User: My target is the ribosomal processing cysteine protease Prp from Bacillota, or possibly one domain of it, and my binder is a nanobody, numbered sequentially. How does the starting design sit?

Target: MVSILIKRDLSGLLCGFTCSGHADYSDKGFDIVCSGISALTQTTLLALNQLVDLELQVEAEPKTGFLDCKWSPDDPLKQAQADLLVGAMRLGLSEIQKLYPKNLKLLEVEV

Starting design: EVQLVESGGGVVQPGGSLRLSCVASRITYSRILMAWYRQTPGNQRDWLATIHIMGGTEYADSVKGRFTVSRDNAKNTVYLQMNSLRPEDTALYYCRDESKDYWGQGTLVTVSS

Predicted complex (target, then binder):
Amino acid sequence: MVSILIKRDLSGLLCGFTCSGHADYSDKGFDIVCSGISALTQTTLLALNQLVDLELQVEAEPKTGFLDCKWSPDDPLKQAQADLLVGAMRLGLSEIQKLYPKNLKLLEVEV
Amino acid sequence: EVQLVESGGGVVQPGGSLRLSCVASRITYSRILMAWYRQTPGNQRDWLATIHIMGGTEYADSVKGRFTVSRDNAKNTVYLQMNSLRPEDTALYYCRDESKDYWGQGTLVTVSS
């Protein structure tokens, strides 16, 4: 199972996301889930970094499927752009979760 | 500010091997896409290889099969393993943070008989 945690601060502003775990290779749709999650999360990470130019703090351990991304936005325009990009990622992940609920758990939390 | 520091360059004979290292100054700074380039005098810097923070790699045709890029995220280090070196591989080798356009100072590799 892949767990994805989308983080908001106490003001409700997006401030990061965490991916952990691996899809079970024995489950139906393993290839679709792995590829879809990887494309959505890694594209969003790159877009936040290069297109929005956020100052990201990123930690990753590929062997365990761990990726942690967080930021403290200092520009309301950059934060609006980040909201849109993460919102698009969340929509795609939500569709994967609906079709493959054994492989993906998507949560939102306040930190 | 991020500083990228390359090391491991030197003089080797044709057919030899070297391993280059690139260390970034801040462990928590994002380094989502890291790359190796090389430059000979009077020429533009040539892209060699790219590595994503999650491990995906891409190589230029000129080095594919001979060079291997890797990274250790805990050490904030990117490596370039260079095998079967040829005289045309003689160059100044740079690492670059592709996403933030930061460059290192370079490390010299000389392949001579």

Model: It has no reliably predicted position on Prp. Every structure and binding effect here is computed, and however plausible, none is measured.

User: Suppose someone swaps in I32→L and S99→N. Is that a predicted upgrade?

Model: No, a downgrade. Neither design settles on Prp, so no contacts explain these CDR1 and CDR3 substitutions. The start remains the incumbent.

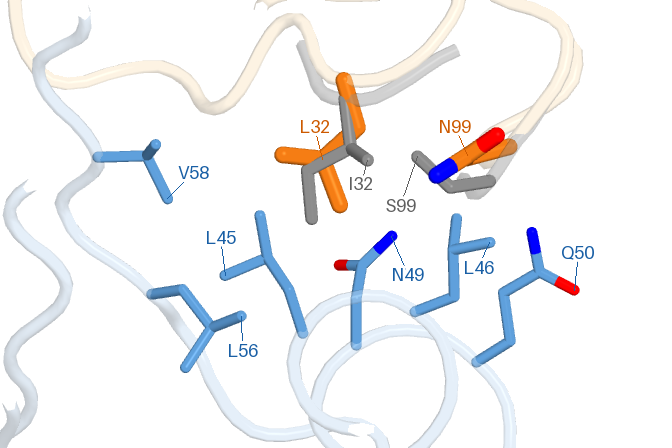
I32→L and S99→N near Prp's L45, L46 and N49, with old side chains gray, new ones orange and target residues blue. Dashes in these pictures mark polar contacts in a single prediction; a bond that most other predictions lack is treated as absent in the text.

User: How does S30→N with L33→K compare in predicted affinity?

Model: It outperforms the start and becomes the incumbent. A defined pose appears, with CDR1's N30 pairing backbone to backbone with Prp's strand residue V58 and hydrogen-bonding to the backbone of Prp's A60. K33 only grazes Prp's Q50. N30 makes the clearer contacts, but this round cannot divide the credit.

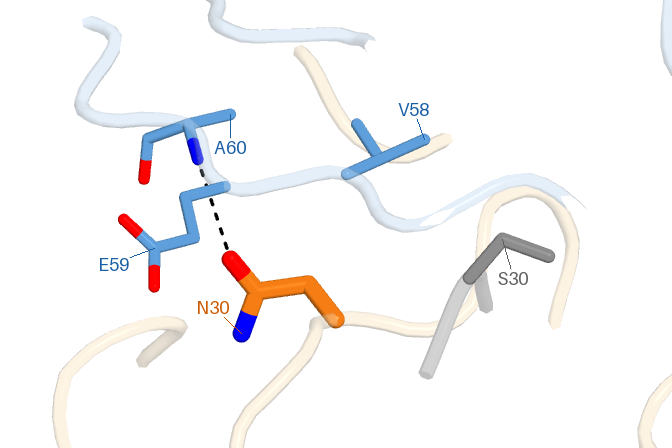
S30→N beside Prp's V58, E59 and A60, with the designs superimposed.

User: On this incumbent, do I32→L and S99→N give a stronger predicted binder?

Model: No, a far weaker one. The incumbent's I32 rests against Prp's L45, N49 and V58, and its S99 hydrogen-bonds to Prp's N49. Both substitutions conserve chemical character, yet the pose becomes uncertain, for no evident reason.

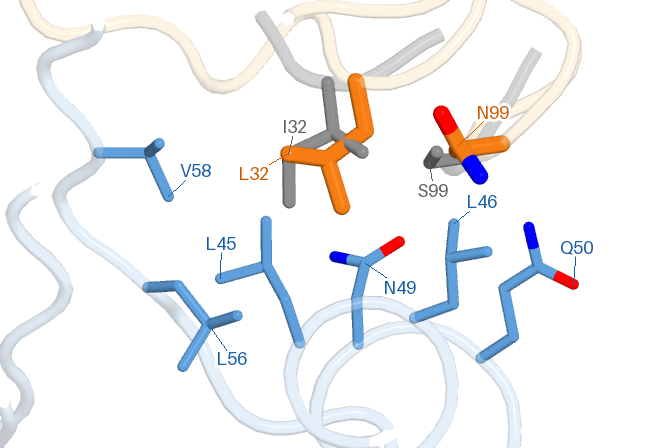
I32→L and S99→N near Prp's L45, N49 and V58.

User: For H52→R with S99→N, which way does predicted binding move?

Model: Downward. H52, in CDR2, has no lasting contact to lose, whereas S99 has its bond to Prp's N49. The variant lacks a reliable pose, and either change could be responsible.

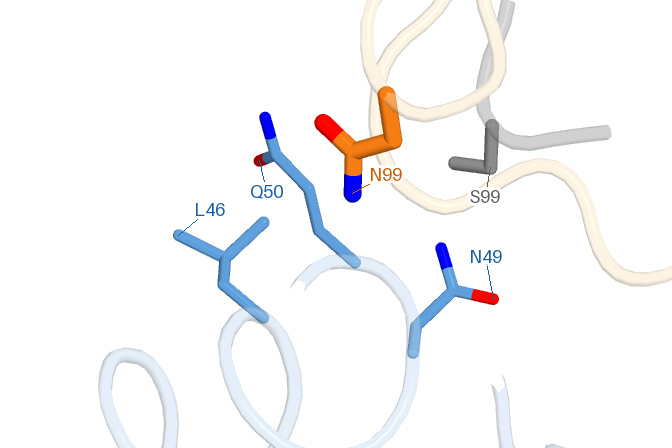
S99→N near Prp's L46, N49 and Q50.

User: What would you expect from Y29→L with N30→A?

Model: Expect much weaker binding, with no settled pose. CDR1 gives up the ring lying against Prp's Q57 and the N30 amide beside the strand. Alanine retains a backbone but has no side-chain hydrogen bonding, which may matter here.

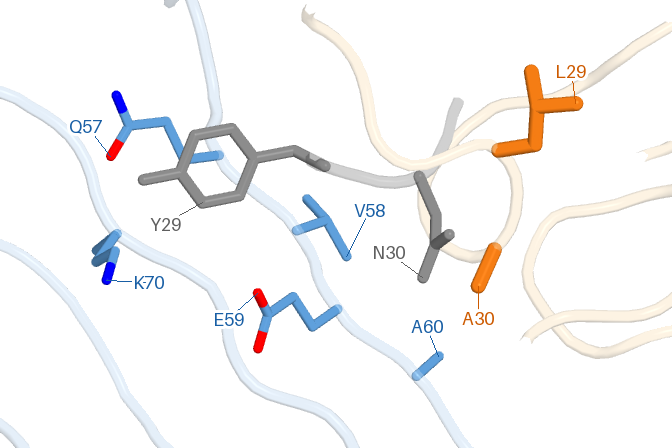
Y29→L and N30→A near Prp's Q57, V58 and A60, with the designs superimposed.

User: Would Y29→F with K100→S be a predicted upgrade?

Model: No, a large downgrade, leaving the pose unresolved. Phenylalanine keeps the ring that meets Prp's Q57. CDR3's K100, however, forms a salt bridge with Prp's D53 and bonds to the backbone of its L54. Serine lacks both the reach and the charge, making it the likelier cause.

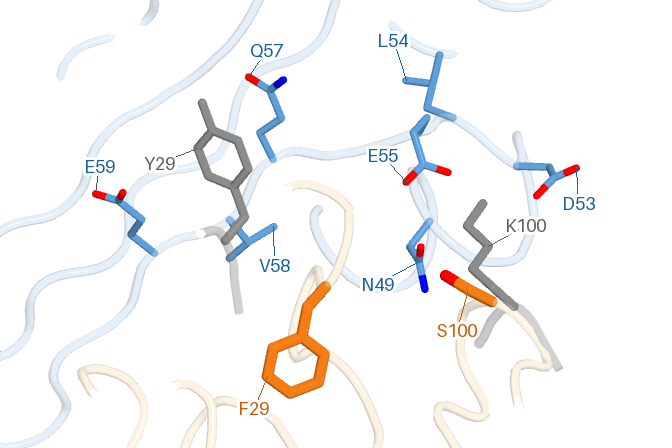
Y29→F and K100→S near Prp's D53, L54 and Q57, with the designs superimposed.

User: How does Y29→R with I32→S compare in modelled affinity?

Model: It falls far short of the incumbent and has no clear placement. A flexible charge replaces the ring on Prp's Q57, and serine is probably too small and polar to cover Prp's L45 and V58.

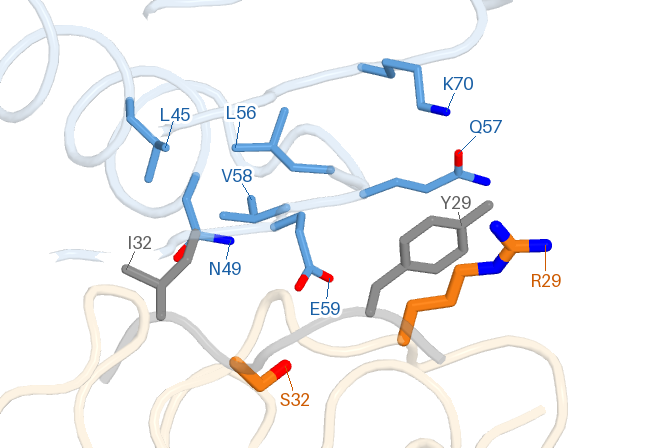
Y29→R and I32→S near Prp's L45, Q57 and V58.

User: Is I32→S with S99→L predicted to bind more strongly?

Model: No, far more weakly, without a dependable pose. Position 32 again loses its hydrophobic bulk, and leucine's side chain cannot reproduce S99's hydrogen bond to Prp's N49. Both look like mismatches in polarity.

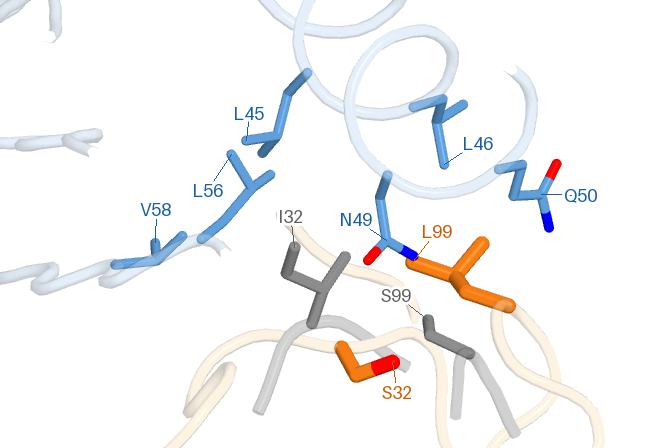
I32→S and S99→L near Prp's L45, L46 and N49.

User: Which direction does computed binding take with N30→I and I32→Y?

Model: Sharply downward, and the pose is lost. Isoleucine offers no polar group to Prp's strand backbone, while tyrosine may be too large for I32's place against Prp's L45, N49 and V58.

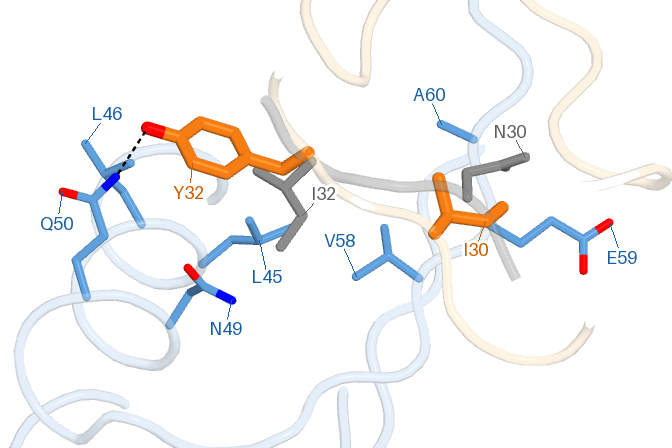
N30→I and I32→Y near Prp's L45, N49, V58 and A60.

User: What should I expect from I53→N with K100→N?

Model: Expect far weaker binding and no firm pose. CDR2's I53 lies on Prp's nonpolar V58 and A60, a poor setting for an amide. Neutralizing K100 also removes the charge partner of Prp's D53.

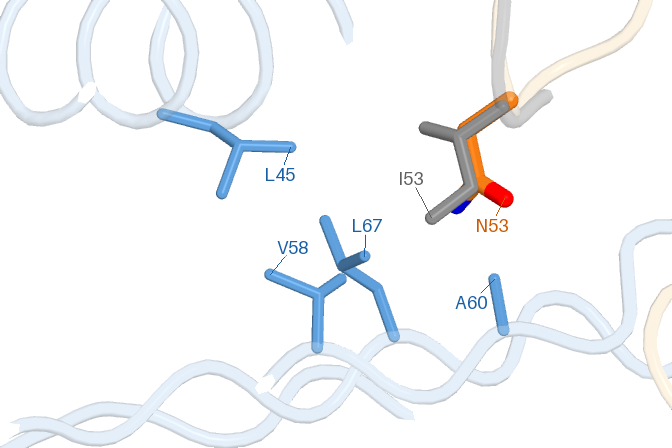
I53→N near Prp's V58, A60 and L67, with the designs superimposed.

User: Suppose N30→F and S99→G go in. A predicted upgrade?

Model: No, a steep downgrade, with placement uncertain. These remove polar side chains from beside Prp's A60 and N49 respectively, and glycine may also loosen CDR3.

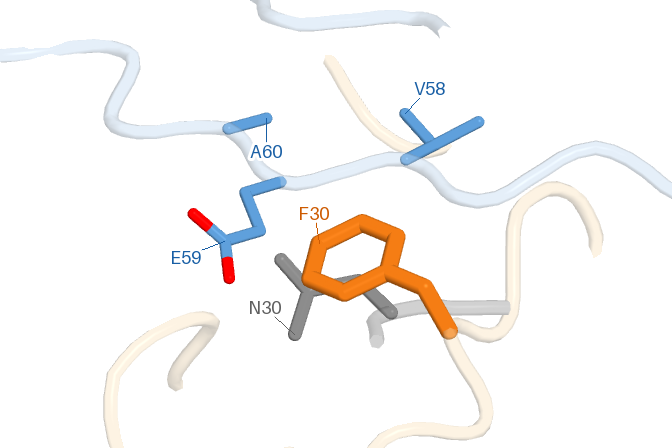
N30→F beside Prp's V58, E59 and A60, with the designs superimposed.

User: How does I53→L with S99→K compare in expected affinity?

Model: It falls well below the incumbent and finds no convincing pose. Leucine stays hydrophobic but presents a different shape to Prp's V58 and A60. Lysine puts a long, charged chain where serine bonds to Prp's N49.

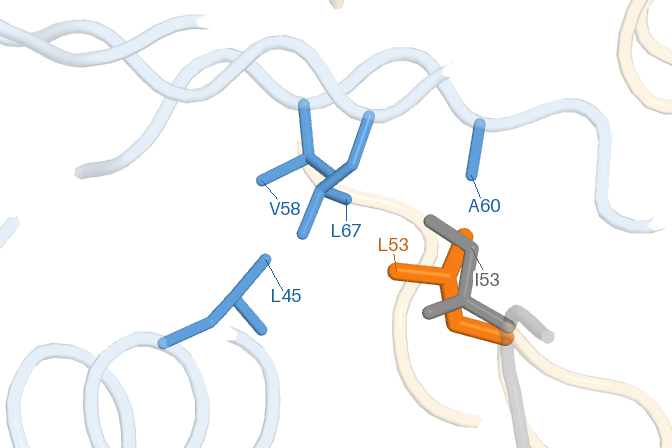
I53→L near Prp's L45, V58 and A60.

User: Does Y29→W with I53→F make a stronger predicted binder?

Model: No, a much weaker one that cannot be placed reliably. Both side chains grow, one at Prp's Q57 and the other at its V58 and A60, so crowding is a possible cause.

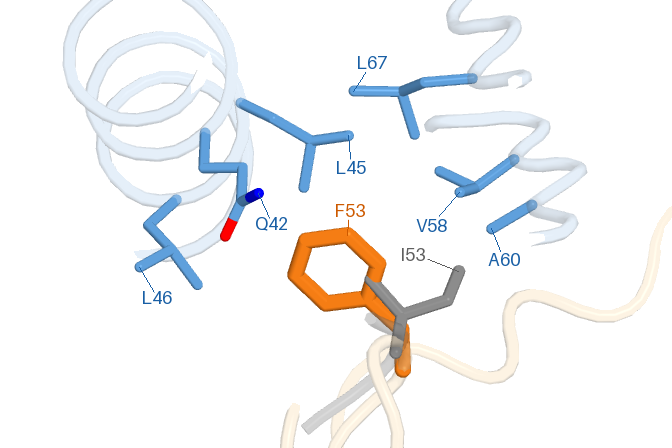
I53→F near Prp's L45, V58, A60 and L67.

User: For N30→S with S99→N, which way does modelled binding go?

Model: Steeply downward, with no stable pose. Position 30 reverts to the starting serine, which may be too short to bond to Prp's A60 backbone. The accompanying change beside Prp's N49 prevents a clean attribution.

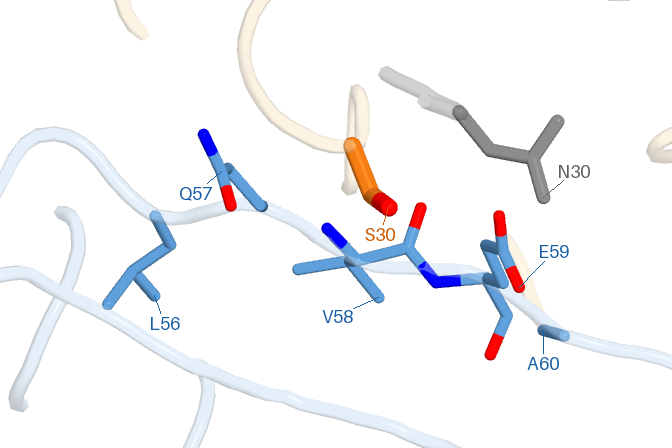
N30→S beside Prp's V58, E59 and A60, with the designs superimposed.

User: What would you expect from R31→L with S99→N?

Model: Expect stronger binding, probably, and this becomes the incumbent. N99 keeps the hydrogen bond to Prp's N49 and engages more of that helix, nestling against L46, bonding to its backbone, and using its own backbone to bond to Q50.

CDR1 also shifts. I32 gains contact with Prp's L46, while Y29 leaves Prp's Q57. N30 trades its earlier hydrogen bonds for one to Prp's L56 backbone and leans on Prp's V58.

Neither R31 nor L31 holds a steady contact. Since S99→N fares poorly with its earlier partners, L31 may help indirectly, perhaps through loop shape.

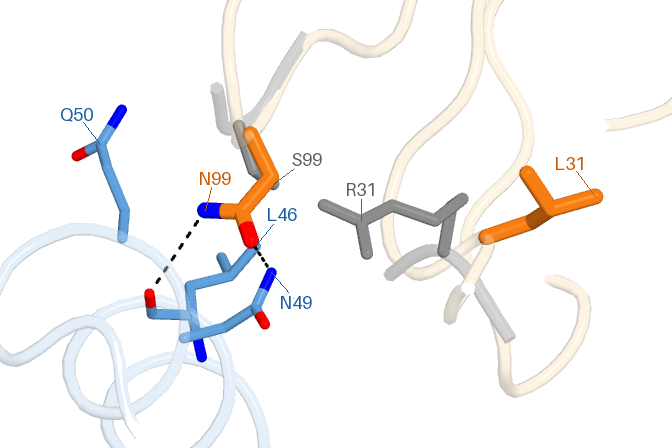
R31→L and S99→N, shown with Prp's L46, N49 and Q50 and the designs superimposed.

User: Would H52→T with N99→H be a predicted upgrade?

Model: No, a downgrade, although a pose persists. Position 52 merely brushes Prp, at Q42 before and L46 after. H99 lies against Prp's N49, Q50 and D53, bonding to D53 and the N49 backbone. N30's bond moves from Prp's L56 to V58. However, N99's grip on Prp's L46 is gone, and I32 and K33 lose that leucine too, suggesting that covering it outweighs the new contacts.

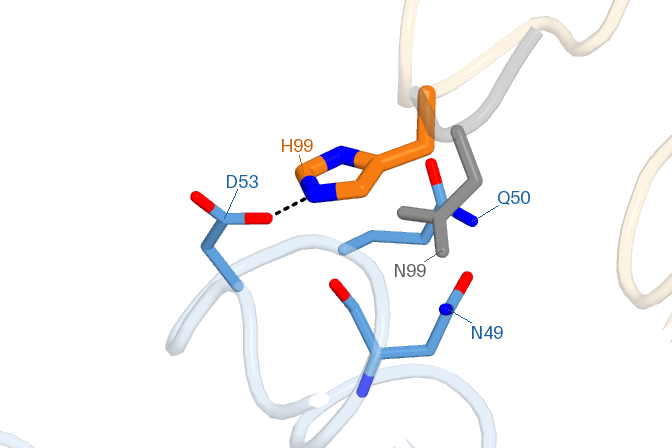
N99→H near Prp's N49, Q50 and D53, with the designs superimposed.

User: How does R26→G with N30→K compare in predicted affinity?

Model: It falls far short, and its pose is undefined. R26, in CDR1, makes no consistent contact, though glycine could slacken the loop. Lysine may fit poorly where the compact N30 meets Prp's V58 and L56 backbone.

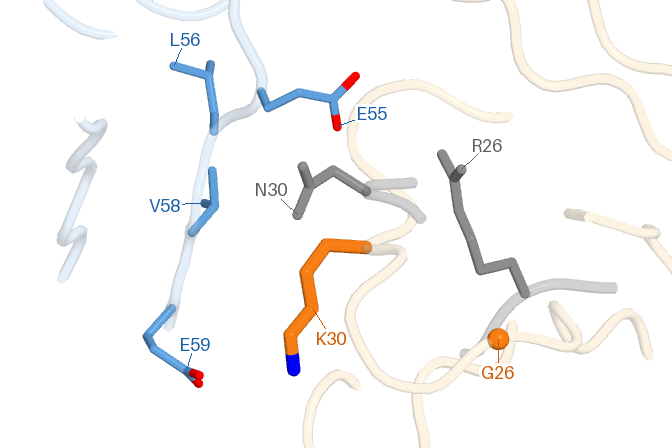
R26→G and N30→K, shown with Prp's E55, L56 and V58.

User: Is R26→W with E98→K a stronger binder in prediction?

Model: No, a far weaker one, with no trustworthy pose. R26 has no steady partner and CDR3's E98 only skims Prp's Q50, so contacts do not explain the loss.

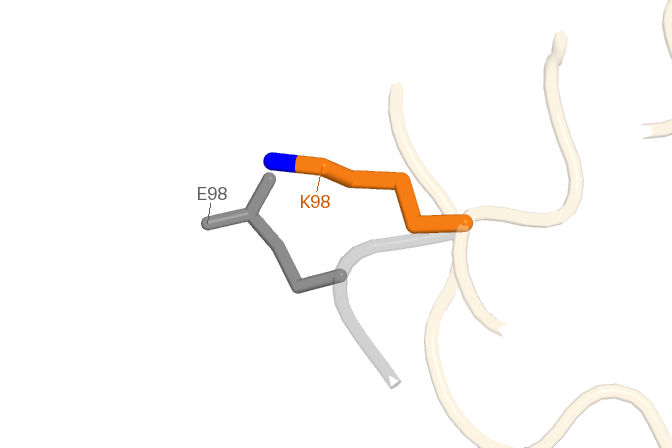
E98→K, with no target residue close enough to draw.

User: For I32→L with H52→R, which direction does predicted binding take?

Model: Upward, making this the incumbent. L32 keeps I32's contacts with Prp's L45, L46 and N49 and also reaches V58, spanning helix and strand. R52, like H52, only grazes Prp's Q42. Leucine's reach is a plausible explanation, but it is not isolated. Both substitutions appear in earlier losing pairs, so context seems to matter.

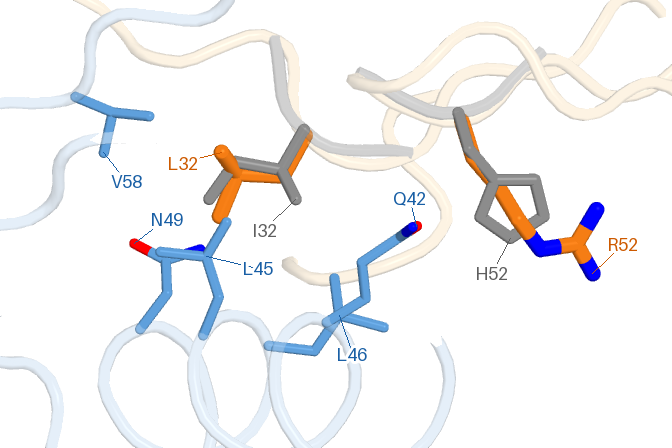
I32→L and H52→R near Prp's Q42, L45, L46, N49 and V58.

User: Which design is best overall?

Model: This one, carrying S30→N, R31→L, I32→L, L33→K, H52→R and S99→N. It is predicted to bind far better than the start, with moderate confidence in the interface.

Final design: EVQLVESGGGVVQPGGSLRLSCVASRITYNLLKMAWYRQTPGNQRDWLATIRIMGGTEYADSVKGRFTVSRDNAKNTVYLQMNSLRPEDTALYYCRDENKDYWGQGTLVTVSS

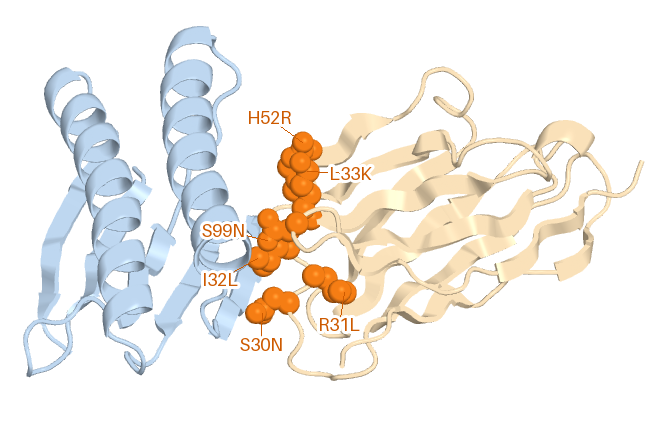
The final complex, with Prp pale blue, the binder pale orange and side chains that differ from the start as orange spheres.

User: What does Prp want from a binder?

Model: The predictions favor covering its helix around L45, L46 and N49 together with the neighboring strand. That means a medium aliphatic side chain at binder position 32, ultimately leucine, with K33 also against Prp's L46. Asparagine suits 30, beside Prp's L56 backbone and V58, and suits 99 on the helix, at least alongside L31. K100 supplies a positive charge for Prp's D53.

In CDR2, I53 rests on Prp's A60, and M54 contacts Prp's Q42, P62, G65, F66 and L67. Framework N73 bonds to Prp's A60 backbone. These last two binder positions are never varied.

The predictions disfavor replacing N30 or I53, neutralizing K100, putting serine or tyrosine at 32, and uncovering Prp's L46. Because substitutions come in pairs, each preference is an inference, and a residue that loses in one setting can belong to a better design in another.